Changes to a minibinder against a Frondihabitans restriction endonuclease

A phenylalanine sits on a loop of the target, flanked by an arginine and a lysine, with a leucine just beyond. The target is a restriction endonuclease from an unclassified Frondihabitans, or possibly one domain of it. All structures and binding outcomes here are predicted, and none is measured.

Target: MAMGDSSNSSSGMQFRSGVVDFLEASGVPVERVKSPGRFKLSEAISEDRPRGDIQGVEGWVINTRARPLNTIAQGDDEAKRDAEHDGAPYAATIWRRPGGKLKDSLVVLDISAFSDLLRRDLERVEL

Starting binder: SMRDYLREDLGELQLGIDIMRKIAKNGEDRALIRQMEALHAQVEAVLARPDNGDDDEVDYLMDQIEILNRQALRKIEAQ

The predicted pose of the binder on its target:
């Protein structure tokens, strides 16, 4: 049976809240979105607003998924389409590991984004 | 409740079906409609049963609704 992305599920909403807490504690400037936490077609077709699950990180769409990992490629495609809609150069999906702790979560990027980030890190010169 | 969220998402799925029926132009569009309709019937069947506390089944169905409605959104945006 196919497993889907789970941003709309109750366990998905709980996972996203934990990811936001983690990113805030790490110094990432995330915003807590009061409103949705869930994809709704009625909102997507009637509103011109950012689509990412996690807001406040300029230049990024960051989505979260709390389902088994068999649809990672589909999730990556969705995050990239959300980033295209928002004009964001980077898209990432954060996946919960079943039975794992929040710190064990996986971050999925495409290789282009990863290459950019790696190059920037390697170009940082410290003596 | 989880079932209340699923009922809300069922309404979102019906919206997607209604729009797709208006804009469908080819076999791919009609196949999407059939998938959405099959999912709609599946959700109705789950909601017709007494609440047994199976949040995993509800979570799965809510995820499937999002998947199909995101596909509908892509087709709506292509108009």
């Amino acid at each position: 049976m196919a497993m889907g992305d789970s941003s709309n599920s109750s366990s998905g909403m709980q996972f996203r809240s934990g990811v936001v807490d983690f990113l805030e504690a790490s110094g990432v400037p995330v915003e807590r979105v009061k409103s949705p936490g869930r994809f709704k077609l009625s909102e997507a077709i009637s509103e011109d607003r950012p689509r990412g699950d996690i807001q406040g990180v300029e230049g990024w769409v960051i989505n979260t998924r709390a389902r088994p990992l068999n649809t990672i490629a589909q999730g990556d495609d969705e995050a990239k389409r959300d980033a295209e809609h928002d004009g964001a150069p980077y898209a990432a999906t954060i996946w919960r590991r079943p039975g794992g702790k929040l710190k064990d979560s996986l971050v999925v990027l495409d290789i282009s984004a990863f290459s950019d980030l790696l190059r920037r890190d390697l170009e940082r010169v410290e003596l | 409740s989880m079932r209340d969220y699923l009922r809300e998402d069922l309404g979102e799925l019906q919206l997607g079906i209604d729009i797709m029926r208006k804009i469908a132009k080819n076999g791919e569009d009609r196949a999407l409609i059939r998938q959405m309709e099959a999912l709609h019937a599946q959700v109705e069947a789950v909601l017709a049963r007494p609440d047994n506390g199976d949040d995993d089944e509800v979570d799965y169905l809510m995820d499937q609704i999002e998947i199909l409605n995101r596909q509908a959104l892509r087709k709506i945006e292509a108009q």

The 79-residue binder meets the site with two helices. Helix 1 runs past the target's R38, K40, L41 and S42. Helix 3 crosses the target's F39 and reaches a charged patch that includes R67, E78, R81 and D82. Each mutant is made from the best design so far, called the parent, and compared with it.

Mutant 1. The changes are E12Q and E66D. Binder E12 lies against target K40 and hydrogen-bonds to S42 and the backbone of L41 and S42. Binder E66 rests on target F39, near the like-charged E78. As I read the prediction, the pair is a non-event for binding, and the parent stays. Q12 keeps the same hydrogen bonds, suggesting that they need no charge. D66 still touches F39, and trades the closeness to E78 for a salt bridge with target R67.

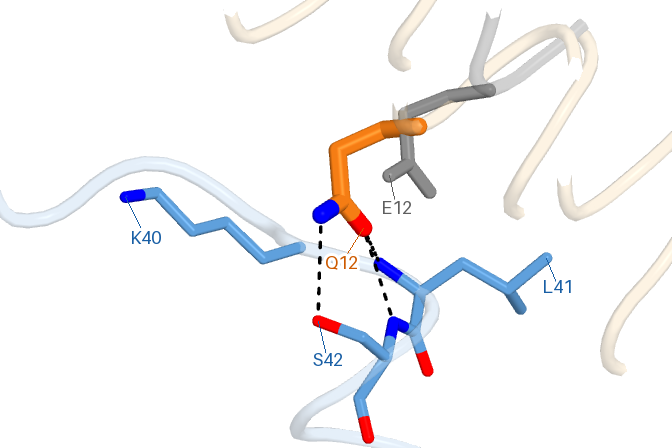
E12Q beside target K40, L41 and S42, with the old side chain gray, the new one orange and target residues blue. In every panel, a dashed line is a polar contact in that particular model; some don't hold up in repeat predictions, and the text doesn't count them.

Mutant 2. D9A and R70D come together. Binder D9 forms a salt bridge with target R38. Binder R70 lies across target F39 and pairs with E78 and D82, though close to the positive R65. I flag this mutant as probably far looser than the parent, and it is dropped. The model cannot place it reliably. Removing one charge pair and putting an acid beside the target's acids could each be costly, and their shares cannot be separated.

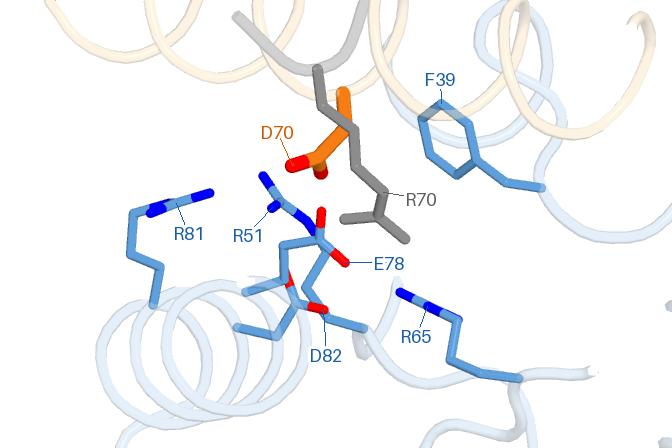
R70D with target F39, R51, R65, E78, R81 and D82.

Mutant 3. N69Y changes a helix 3 residue that sits against target L41. Binding drops sharply, per the model, and the parent stays. No trustworthy complex emerges, so the new contacts are unknown. A plausible reading is that the space beside L41 accommodates asparagine but not a bulky ring.

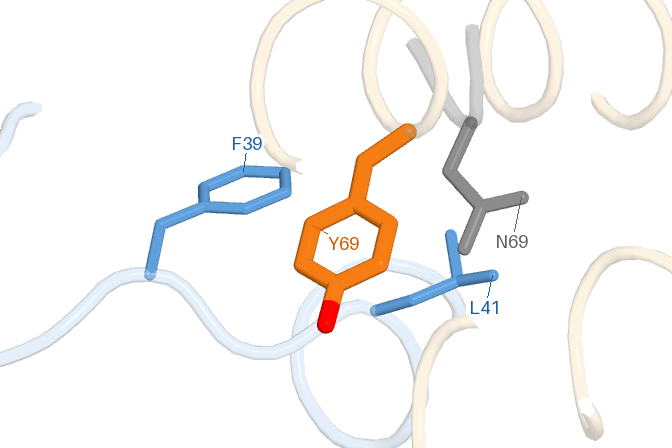
N69Y with target F39 and L41.

Mutant 4. N69I and R70M replace the binder's contact with target L41 and the arginine that spans target F39, E78 and D82. The way I see it, this is a predicted loss for binding, and neither change is kept. The docking is again uncertain. Methionine cannot form the arginine's salt bridges, and branched isoleucine may fit poorly beside L41, but either could be responsible.

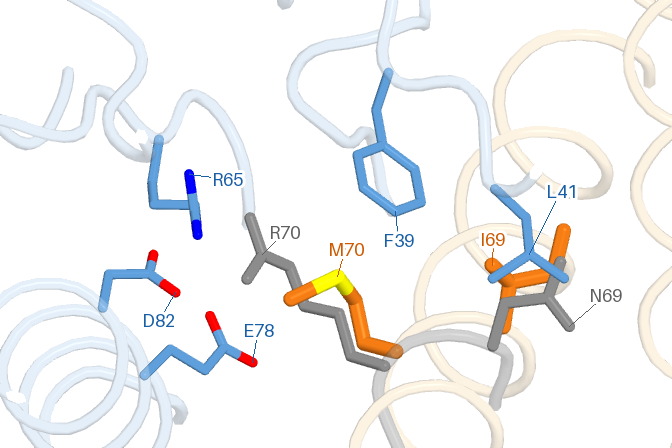
R70M and N69I with target F39, L41, R65, E78 and D82.

Mutant 5. V46A shortens a helix 2 residue that has no consistent contact with the target. This one is probably tighter than the parent, and it becomes the new parent. A46 also stays clear of the target, while binder I67 now meets target R67. Alanine favors helices and may let the bundle settle differently, but the contacts do not establish a cause.

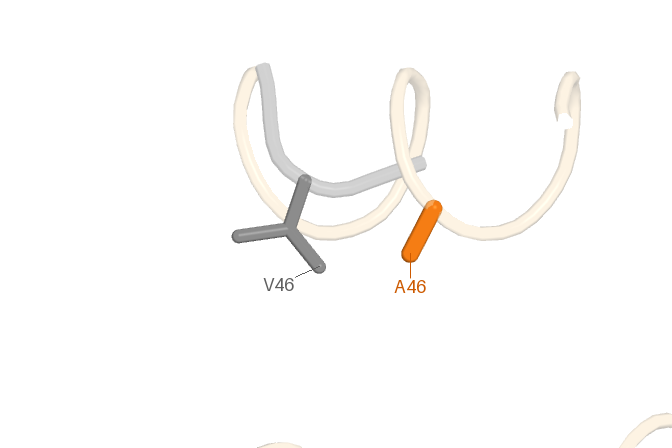
V46A, with no target residue near enough to be drawn.

Mutant 6. Next are Y5D and D63E. Binder Y5 lies against target M13 and R38, and binder D63 only grazes target R67 in this parent. Modelled binding falls steeply, so the mutant is set aside. D5 forms a salt bridge with R38 but loses M13, and E63 holds no lasting contact. The new charge pair apparently cannot make up for losing the ring, lengthening residue 63, or both.

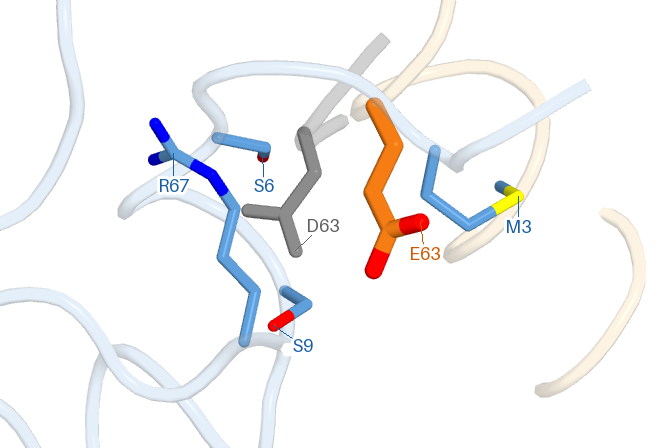
D63E with target M3, S6, S9 and R67.

Mutant 7. E12A trims the binder glutamate that touches target K40 and hydrogen-bonds at L41 and S42. I read the prediction as a loss for binding, and E12 stays. A12 merely brushes L41, and the hydrogen bonds are gone. Since glutamine was tolerated in mutant 1, the position seems to need a polar group that reaches the target's backbone, whether charged or not.

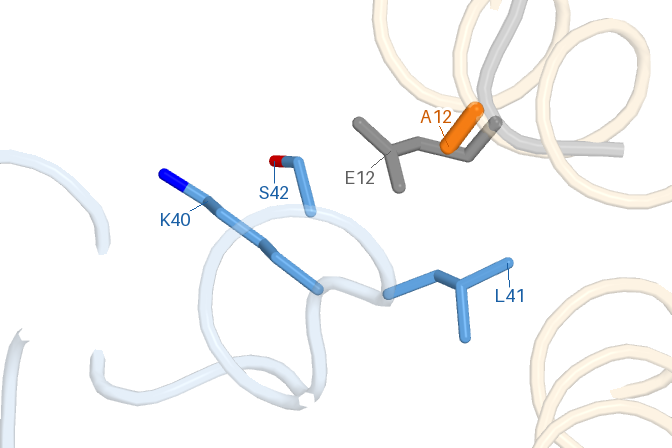
E12A with target K40, L41 and S42.

Mutant 8. The changes are E66N and I76M. In this parent, binder E66 touches target F39 and forms salt bridges with R65 and R67, while binder I76 leans on target I45. I flag the pair as probably much looser than the parent, and it goes no further. The model finds no dependable arrangement. Aspartate was tolerated at 66, so the lost charge is a reasonable suspect, but the flexible methionine may also contribute.

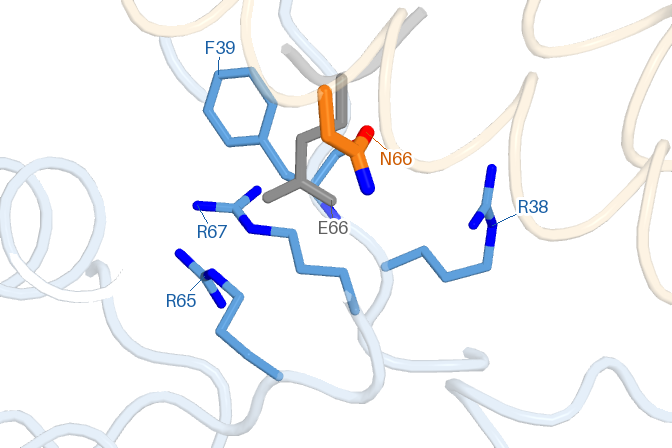
E66N with target R38, F39, R65 and R67.

Mutant 9. R74Y replaces a binder arginine that lies against target R81, positive beside positive. Binding rises, per the model, and the change joins V46A in the parent. Y74 keeps the contact with R81. The likely benefit is relief from charge repulsion, along with an aromatic face that suits an arginine neighbor.

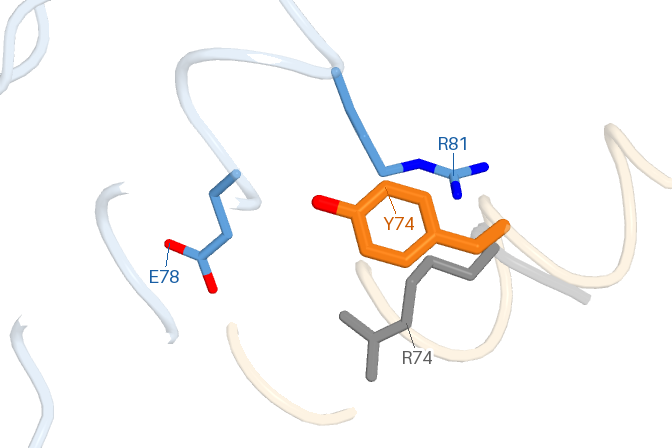
R74Y with target E78 and R81.

Mutant 10. Q42E and D63E are combined. Binder Q42, on helix 2, has no regular target partner, and binder D63 rests against target R67. To my eye the prediction is a large loss for binding, and the parent stands. E42 remains out of contact and E63 still meets R67. Elsewhere, binder R70 gains a salt bridge with target D53, and binder E66 is no longer close to target E78. These shifts look harmless and do not explain the result.

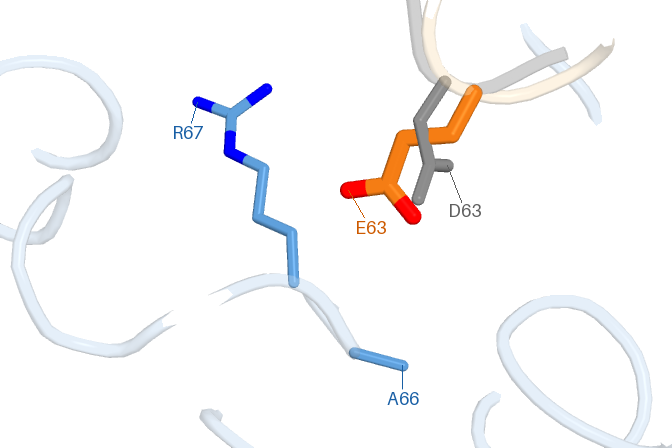
D63E with target A66 and R67.

Mutant 11. Y5N replaces the binder ring that now touches target M13, P36 and R38. The mutant is probably looser than the parent and is not kept. N5 touches and hydrogen-bonds to R38 but reaches neither M13 nor P36. Binder Y74 gains contact with target E78, while binder D59 loses target S11 and binder E66 loses its bridge to target R65. As with aspartate, a small polar residue seems a poor substitute for tyrosine's broad surface.

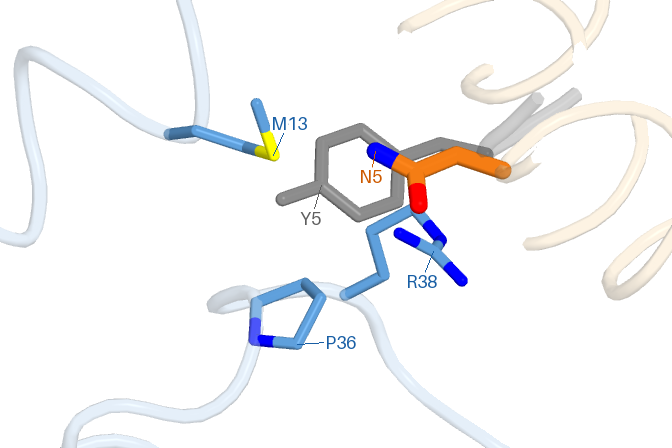
Y5N with target M13, P36 and R38.

Mutant 12. N69G and L73A shrink neighbors on helix 3. Binder N69 touches target L41, and binder L73 sits among target F39, L41, A44 and R51. Computed binding drops a long way, and both changes are discarded. G69 only skims F39 and L41, and A73 skims L41, A44 and I45, although binder I76 regains contact with I45. The pair probably hollows out the hydrophobic center of the interface, and glycine may also weaken the helix.

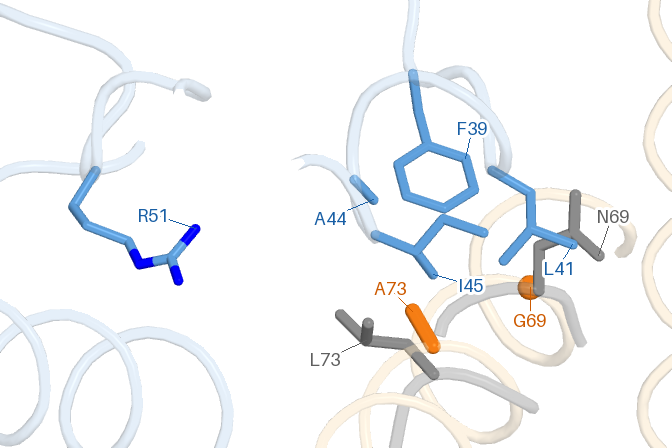
L73A and N69G with target F39, L41, A44, I45 and R51.

Mutant 13. D9E lengthens the binder acid paired with target R38. I take this as a predicted non-event for binding, so D9 stays. E9 still touches R38 but moves its salt bridge to target K40, and binder D63 pairs with R38 instead. Binder Y5 loses its contact with R38, E8 its bridge to R38, and D59 its contact with target S11. The basic loop seems able to exchange acidic partners at little net cost.

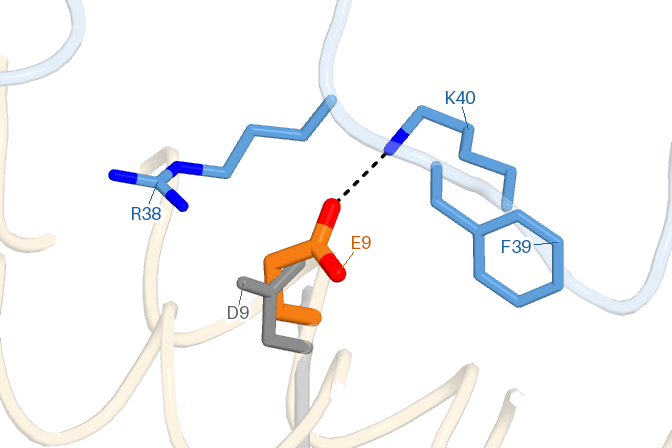
D9E with target R38, F39 and K40.

Mutant 14. D63E now comes alone, at the binder position that rests against target R67. It is probably looser than the parent, which keeps its aspartate. E63 still touches R67, so the contacts offer no clear reason, though the longer side chain may fit less well. The change could account for part of the losses in mutants 6 and 10, and the larger drop in mutant 10 suggests that Q42E adds a cost.

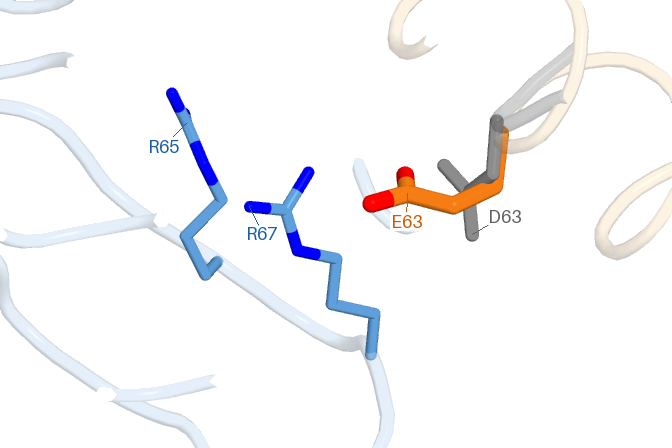
D63E with target R65 and R67.

Mutant 15. Q64A changes a helix 3 residue with no persistent target contact. Binding falls heavily, per the model, and Q64 is retained. A64 is also out of contact. Binder Y74 gains hydrogen bonds to target D82 and the backbone of E78, and binder E66 is no longer near E78. None of this explains the loss, which may arise within the binder itself.

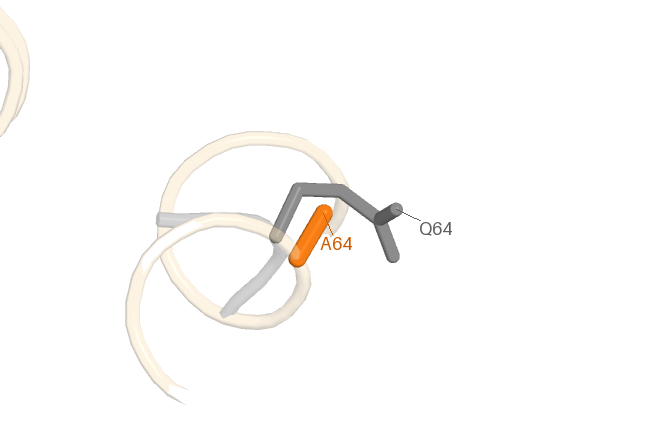
Q64A, with no target residue within drawing range.

Mutant 16. The changes are M2N and D59Q. Binder M2 touches target M13, and binder D59 touches target S11. The way I see it, the pair is a predicted gain for binding, and both are carried forward. N2 lightly brushes target S7, S9 and S10, while Q59 hydrogen-bonds to S11. Binder Y5 leaves M13 for target N8, hydrogen-bonding to its backbone. Binder I67 gains target T71, and binder E66 loses its bridge to target R65. Neutral amides may suit this serine-rich stretch, but neither change can be credited alone.

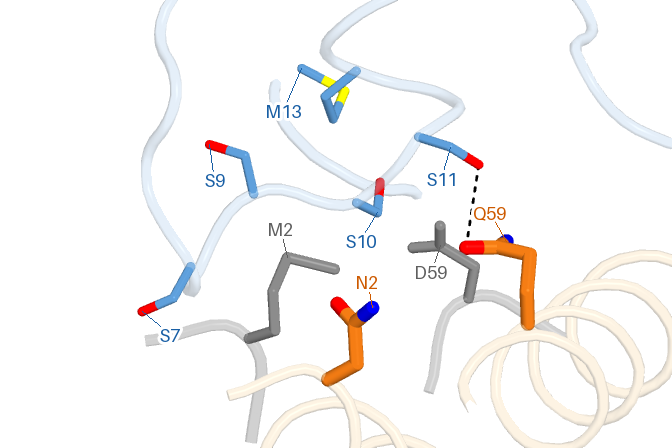
D59Q and M2N with target S7, S9, S10, S11 and M13.

Mutant 16 is the best design overall, carrying M2N, V46A, D59Q and R74Y. It is predicted to bind far better than the starting binder, and its interface is modelled with confidence.

Final binder: SNRDYLREDLGELQLGIDIMRKIAKNGEDRALIRQMEALHAQVEAALARPDNGDDDEVQYLMDQIEILNRQALYKIEAQ

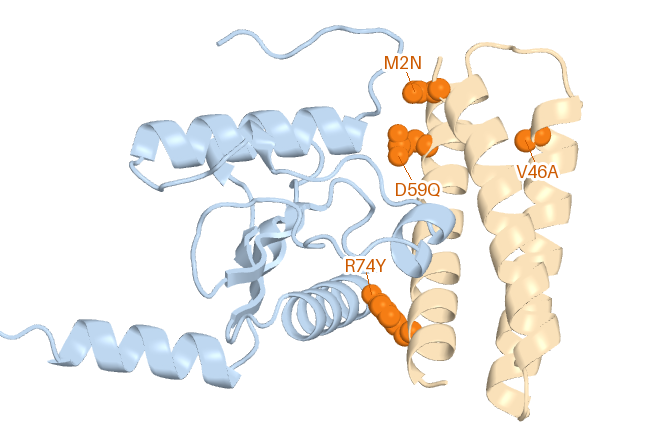
The final complex, with the target pale blue, the binder pale orange and side chains that differ from the start as orange spheres.

On helix 1, the predictions favor a broad ring at binder position 5, an acid of either length at 9 facing the target's R38 and K40, and glutamate or glutamine at 12 to hydrogen-bond at target L41 and S42. Binder E8 also pairs with that basic loop, though it is never varied.

On helix 3, they favor tyrosine over arginine at 74, beside target R81, and aspartate over glutamate at 63, beside target R67. Combined changes give less direct support for an acid at 66, arginine at 70 reaching target D82, and leucine at 73 against target F39, L41 and A44. Asparagine at 69 fares better than every mutant that replaces it. Amides at 2 and 59 are favored together near the target's serine-rich stretch.

The predictions argue against bulk at 69, shrinking 69 and 73 together, small polar residues at 5, and removing the hydrogen-bonding group at 12. Positions outside the interface also need care, since the model prefers alanine at binder position 46 yet strongly disfavors it at 64.